Biochemist: The target is an anti-sigma-factor antagonist from Ectothiorhodospiraceae, possibly one domain of it, and the binder is a nanobody.

Target: MSRAGGKQAQLESTGEAGRFQLSGDLSFETVPGLWAEAERLFRGSGDVELDLGAVARTDSAGLALLVALTRRAAQHDQAIRFCHFPEQLRAMARLSGLADFLQLAPEKA

Starting nanobody: QVQLVESGGGLVQAGGSLRLSCAASGFGFVLLEVHWYRQAPGKEREWVAAIEIVSGYTHYADSVKGRFTISRDNAKNTVYLQMNSLKPEDTAVYYCNVDVVVGSGRPYDYWGQGTQVTVSS

The predicted pose of the binder on its target:
């Protein structure tokens, strides 16, 4: 979760198998660390569900992260699903034509 | 949909420096990797450097390690190649090559038109 005035982000297990939460600010400054955590946490996992409900701010770096995670999942024969997709990020995905590729959760469609 | 503009080439004396830019613009794509290649007259195109956009990792050909630095400007969607301690053998046309993902998730790569770098002895 983002702290006031700070550029922080976290990717964490929720404690349930295959379920993770992304929180904080998604920027080109925070995304490399999130990618490193995803490589560690998603390795050997079955299907992945990533909750985006705690994302505070995002820009194009957030979209790039989600695209890269989706490509990674496909390369590892994993399904990945995003839920609680923030409206700002959904808007960017639609403008880029990537909503279908990201398989946006039905509760937002 | 992807438009690439390379710039920063020119004539420089040996030992000098140049900074090349690769700006990717347009919509409907997500940029994943940026590569620099070069081609000297009568030679095969050779890979020079790359940056992975999400991870931030950089990679270099042995011939340029320690002299060239690839970086990005997070605010401008622009990738730079800083070339220091230039040698006459660095003379070439430098090309930007970008790997992207487009609408359906299909990967593509695109090439720029190239920018000439000439290093005089």
């Amino acid at each position: 979760m983002s702290r006031a005035g700070g550029k922080q982000a976290q990717l964490e297990s929720t404690g349930e198998a295959g379920r993770f939460q992304l929180s904080g600010d998604l920027s080109f400054e925070t995304v490399p660390g999130l990618w490193a955590e995803a490589e560690r946490l998603f390795r050997g996992s079955g299907d992945v569900e990533l909750d985006l409900g705690a994302v505070a701010r995002t820009d194009s770096a957030g979209l790039a992260l989600l695209v890269a995670l989706t490509r990674r999942a496909a390369q590892h024969d994993q399904a990945i699903r995003f839920c609680h997709f923030p409206e700002q990020l959904r808007a960017m995905a639609r403008l880029s034509g990537l909503a279908d590729f990201l398989q946006l959760a039905p509760e937002k469609a | 949909q992807v438009q690439l503009v390379e710039s920063g080439g020119g004539l420089v004396q040996a030992g000098g420096s140049l900074r090349l830019s690769c700006a990717a613009s347009g919509f409907g794509f997500v940029l994943l990797e940026v590569h620099w290649y070069r081609q000297a007259p009568g030679k095969e195109r050779e890979w020079v450097a790359a940056i992975e956009i999400v991870s931030g990792y950089t990679h270099y050909a042995d011939s340029v390690k320690g002299r060239f630095t690839i970086s990005r400007d997070n605010a401008k969607n622009t990738v730079y190649l800083q070339m220091n301690s230039l040698k006459p053998e660095d003379t070439a046309v430098y090309y930007c090559n970008v790997d992207v993902v487009v609408g359906s998730g299909r990967p593509y790569d695109y090439w720029g038109q190239g920018t000439q770098v000439t290093v005089s002895s």

How does it sit?

Structural biologist: On a mostly helical, hydrophobic surface. Numbering each chain sequentially, binder V30 in CDR1 lies against target L63, A64, V67 and L98, while V54 in CDR2 meets target V31, W35, A64, L65 and A68. Binder I53 and framework R72 and N74 gather around the target's loop residue F28. Binder L32 and CDR3's V101 reach target R71. All the structures, and every gain, loss or tie, are computed estimates rather than measurements.

Biochemist: The opening round is V102R+P107G, in CDR3. What happens?

Structural biologist: The pair is predicted to improve binding and becomes the current lead. R102 only grazes target S96 and L98, and position 107 gives up a faint contact with target R71, but the backbone of binder G105 gains a hydrogen bond to R71. Replacing proline may let the loop settle differently, though neither mutation is tested alone.

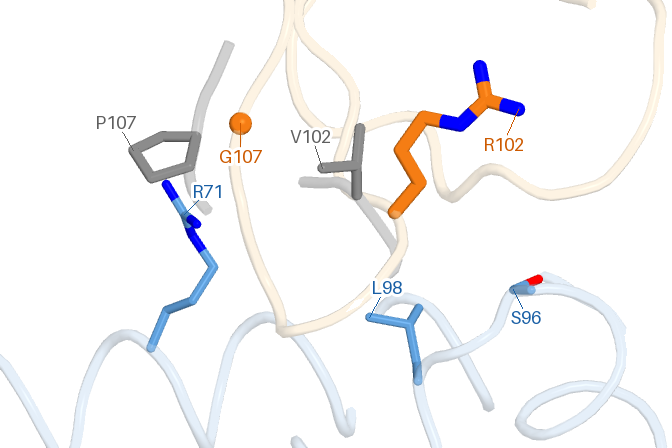
V102R+P107G near target R71, S96 and L98, with old side chains gray, new ones orange and target residues blue. Dashes in these pictures mark polar contacts in a single prediction; the text counts only contacts that most of the models share.

Biochemist: What about V30L, in CDR1?

Structural biologist: It comes out behind in the prediction. Leucine meets the same target residues as valine, while binder V54 loses contact with target V31. The longer side chain may nudge the nanobody out of place.

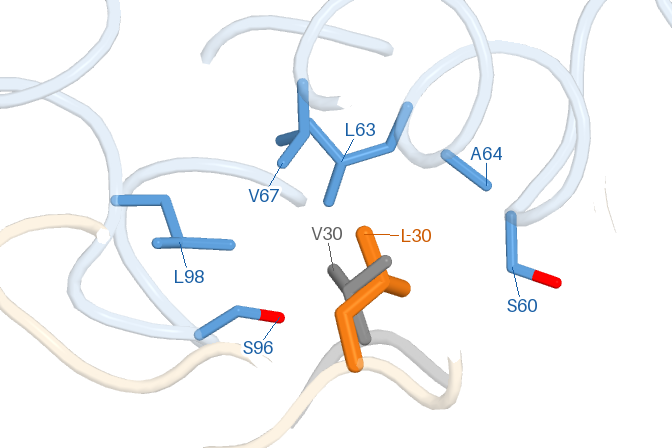
V30L beside target L63, A64, V67 and L98.

Biochemist: And R102W+G105V?

Structural biologist: That is predicted to destabilize the complex severely. No reliable pose emerges, so contacts cannot explain it. Valine could disturb the G105 backbone that bonds to target R71, but the bulky tryptophan could also be responsible.

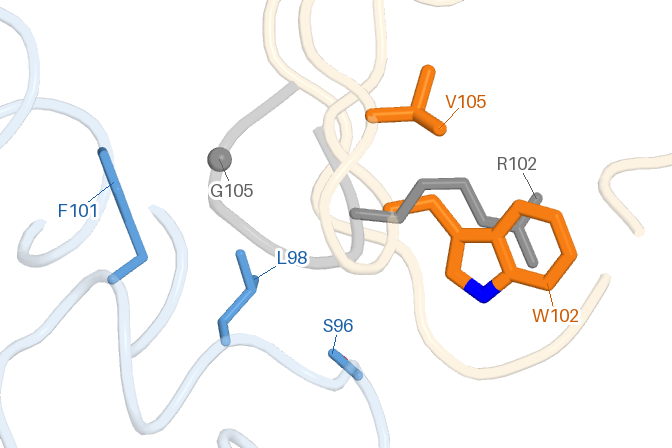
R102W+G105V laid onto the earlier pose, with target S96, L98 and F101.

Biochemist: How does L32I+V54W fare?

Structural biologist: It falls far behind in the prediction. I32 trades target R71 for A64 and V67. W54 keeps target W35 and A68 but loses V31, A64 and L65, suggesting that its ring is too large for valine's niche. The bond from binder G105 to target R71 goes too.

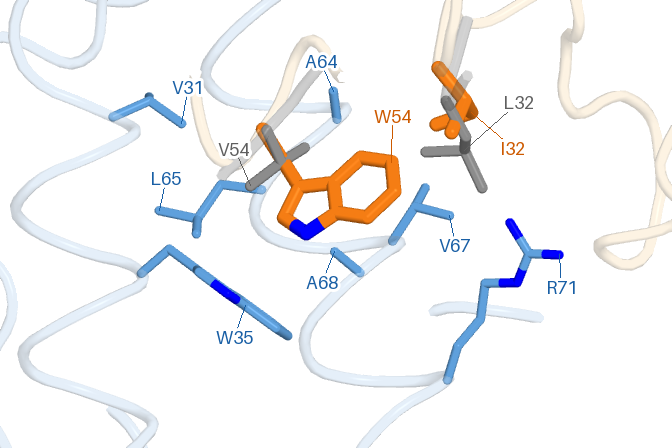
L32I+V54W among target V31, W35, A64, L65, V67, A68 and R71.

Biochemist: What does L32M do?

Structural biologist: It is predicted to stabilize the complex, so the current lead now carries M32. The side chain moves from target R71 onto A64 and V67, and the backbone of binder F29 gains a hydrogen bond to target S96. Binder V30 lets go of target V67 and L98, and binder N74 of target F28. Flexible, unbranched methionine probably fits this nonpolar helix face well enough to outweigh those losses.

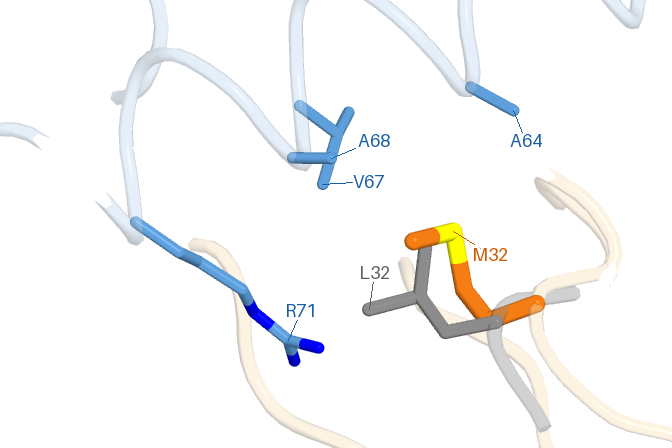
L32M with target A64, V67, A68 and R71.

Biochemist: Then M32I+G105Y?

Structural biologist: The prediction puts it far behind. I32 only brushes target V67 and R71, where methionine rested on A64 and V67. Y105 lies against target R71 and F101, but without glycine's backbone hydrogen bond. Either loss could matter.

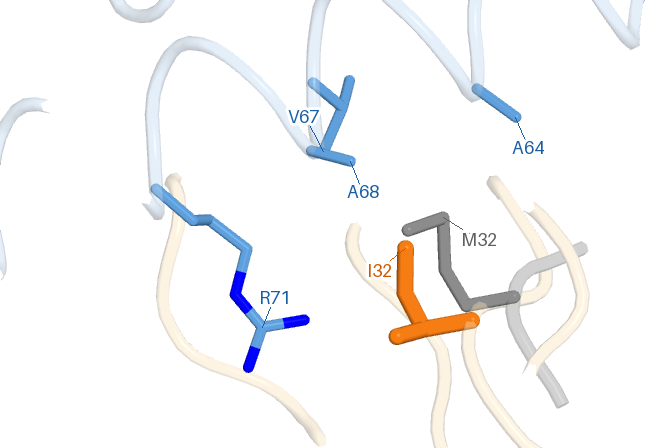
M32I with target A64, V67, A68 and R71.

Biochemist: What comes of F29G+G105R?

Structural biologist: Predicted binding is greatly impaired. Position 29 loses its backbone bond to target S96, and R105 finds no lasting contact, perhaps repelled by the equally positive target R71. A new salt bridge from binder D99 to R71 does not compensate.

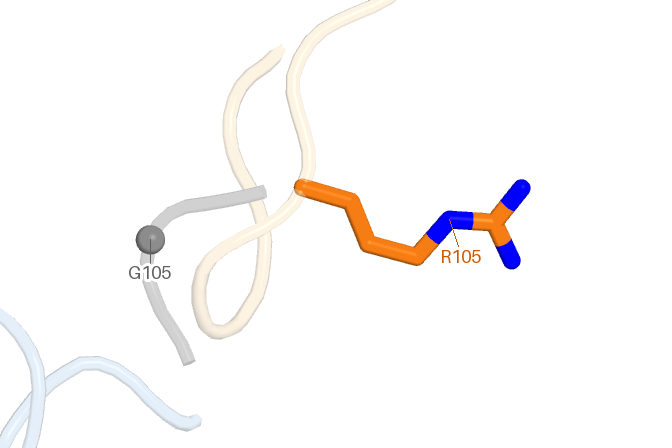
G105R with the old binder laid onto the new pose and no target residue close enough to draw.

Biochemist: How about L31Y+G107W?

Structural biologist: This pair is predicted to destabilize the complex. Binder position 31 skims target A64 either way. W107 settles against target R71, while binder G105 loses its bond to that arginine. An aromatic ring can pair well with arginine, but here it may displace a more useful interaction.

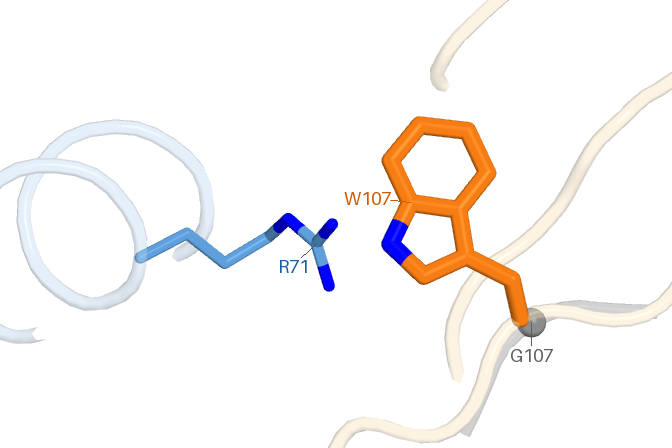
G107W beside target R71.

Biochemist: And G103R, in CDR3?

Structural biologist: It is predicted to impair binding. G103 makes a backbone-to-backbone hydrogen bond with target S96, whereas arginine only grazes S96, G97 and L98. Binder F29 loses its bond to S96 as well, so the long, charged side chain seems to unsettle both loops.

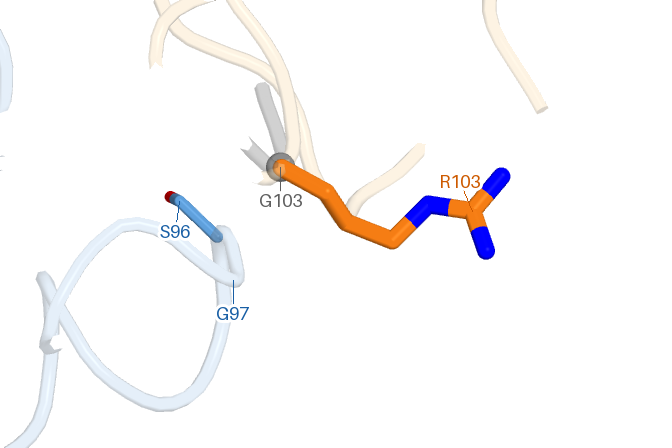
G103R beside target S96 and G97.

Biochemist: What does the round with F29Y+I53L show?

Structural biologist: It comes out ahead in the prediction, and both mutations enter the current lead. Y29 keeps the backbone bond to target S96, L53 keeps the contact with target F28, and binder N74 returns to F28. Leucine may fit around that ring better, but the contacts change little and cannot apportion the credit.

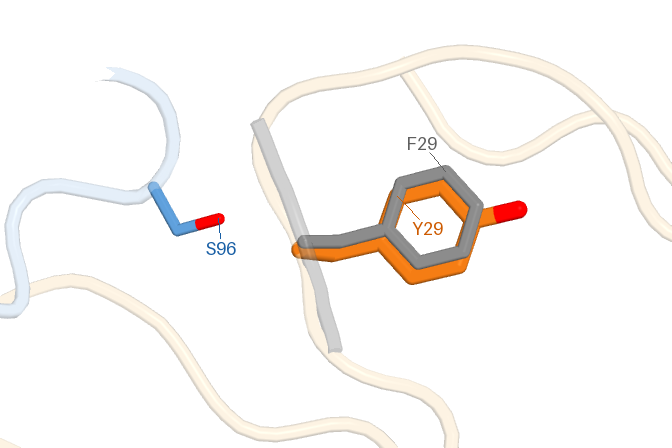
F29Y beside target S96.

Biochemist: What about G28L+V101T?

Structural biologist: A large loss of binding is predicted, with no dependable pose to inspect. In the current lead, binder G28 sits lightly by target L95 and S96, and binder V101 rests on target V67. Leucine might crowd the first site, or threonine's hydroxyl might suit the nonpolar second site poorly.

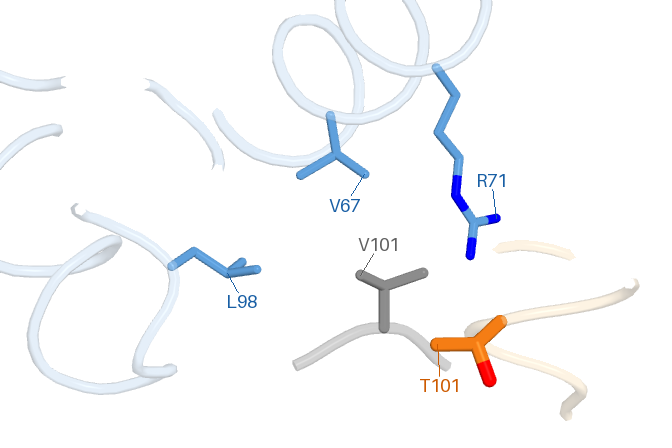
V101T laid onto the earlier pose, with target V67, R71 and L98.

Biochemist: And V101W+G103Q?

Structural biologist: That comes out behind in the prediction. W101 reaches beyond target V67 to R71 and F101, while Q103 bonds to the backbone of target G97 instead of S96. Binder N74 leaves target F28 for a hydrogen bond with E29. The interface appears to shift, and its added contacts bring no net benefit.

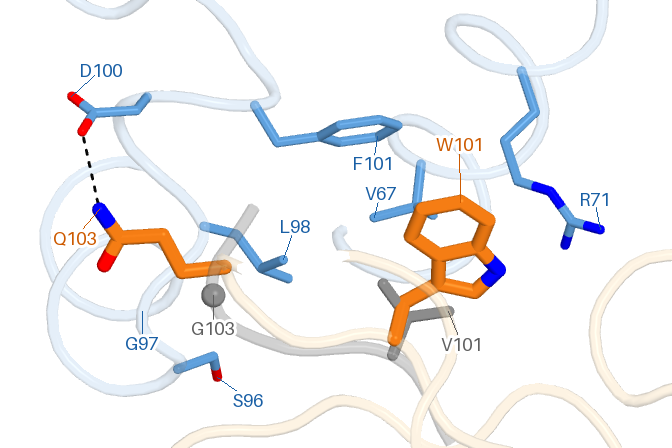
V101W+G103Q with target V67, R71, S96, G97, L98 and F101.

Biochemist: What does G103N do?

Structural biologist: Predicted binding is essentially unchanged, and the current lead keeps glycine. Asparagine preserves the backbone bond to target S96 that the arginine and glutamine variants lack. It is shorter and readily adopts glycine-like backbone angles, so the bond may matter more than glycine itself.

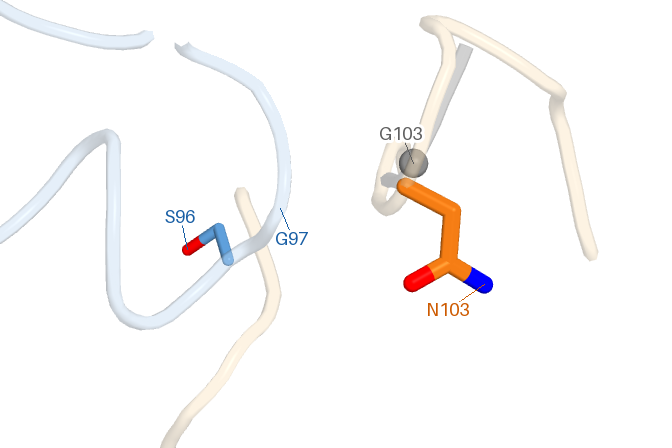
G103N beside target S96 and G97.

Biochemist: How does L31V+S104G compare?

Structural biologist: It ties in the prediction and is not carried forward. Before and after, binder position 31 only skims target A64, and position 104 only skims target G97 and F101. Both look peripheral.

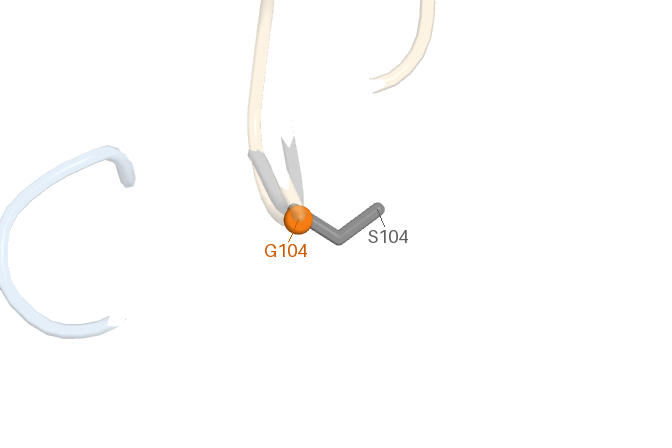
S104G, with no target residue close enough to draw.

Biochemist: And F27L+G28S, in CDR1?

Structural biologist: The complex is predicted to be about as stable, so the current lead stands. L27 sits more firmly on target L95, and S28 stays lightly against L95 and S96, but binder N74 loses target F28. Those changes may cancel.

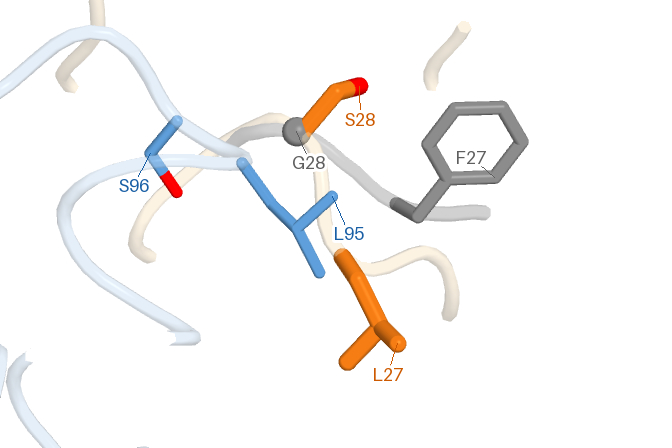
F27L+G28S beside target L95 and S96.

Biochemist: What happens with Y29S+G105E?

Structural biologist: It is predicted to impair binding sharply. Position 29 loses its bond to target S96. Glutamate might seem a natural partner for target R71, yet E105 makes no stable contact, and binder R106 ends up near R71, positive against positive. Every replacement of G105 accompanies a large predicted loss, though always alongside another mutation.

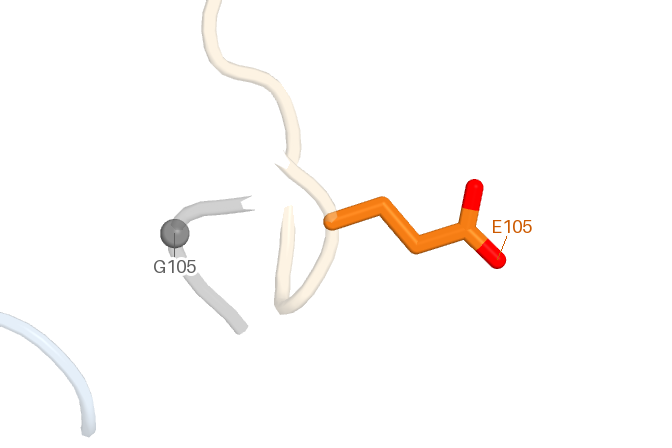
G105E with the old binder laid onto the new pose and no target residue near enough to draw.

Biochemist: And V30P+S55R?

Structural biologist: It lands far behind in the prediction. P30 adds target L98 to L63 and A64, and R55 leans on target W35, which serine only brushed. The backbone bond to target S96 passes from binder Y29 to G28. Proline may reshape CDR1, but the arginine's share is unknown.

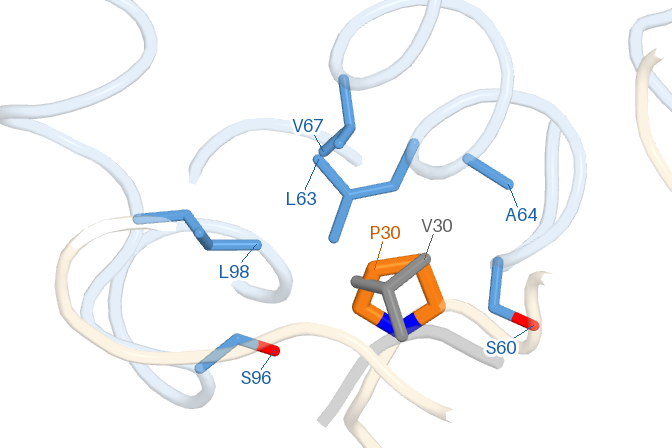
V30P beside target L63, A64, V67, S96 and L98.

Biochemist: Which design is best overall?

Structural biologist: The one combining F29Y+L32M+I53L+V102R+P107G. It comes out far ahead of the start in the prediction, with a confidently modelled interface.

Final nanobody: QVQLVESGGGLVQAGGSLRLSCAASGFGYVLMEVHWYRQAPGKEREWVAAIELVSGYTHYADSVKGRFTISRDNAKNTVYLQMNSLKPEDTAVYYCNVDVVRGSGRGYDYWGQGTQVTVSS

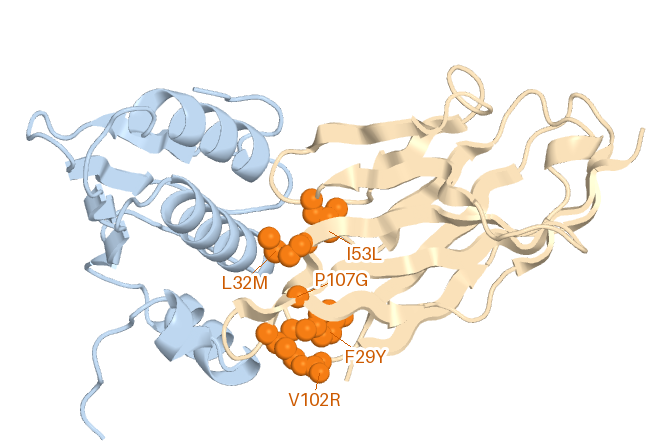
The final complex, target pale blue and binder pale orange, with side chains that differ from the start as orange spheres.

Biochemist: So what does this target want from a binder?

Structural biologist: The predictions favor modestly sized hydrophobic side chains against its helices: binder V30 on target L63 and A64, M32 on A64, V67 and A68, V54 in the niche beside W35, and V101 on V67. Binder L53, R72 and N74 surround target F28, with R72 also bonding to its backbone.

They also favor backbone hydrogen bonds from binder positions 29 and 103 to target S96, and from 105 to target R71. That suggests an aromatic residue at 29, glycine or asparagine at 103, and glycine at 105. Binder positions 27, 31 and 104 look more forgiving.

They disfavor leucine at binder position 30 and arginine at 103. On the weaker evidence of paired mutations, they also argue against proline at 30, isoleucine at 32, tryptophan at 54, 101 or 107, and any extra contact gained by giving up those backbone bonds.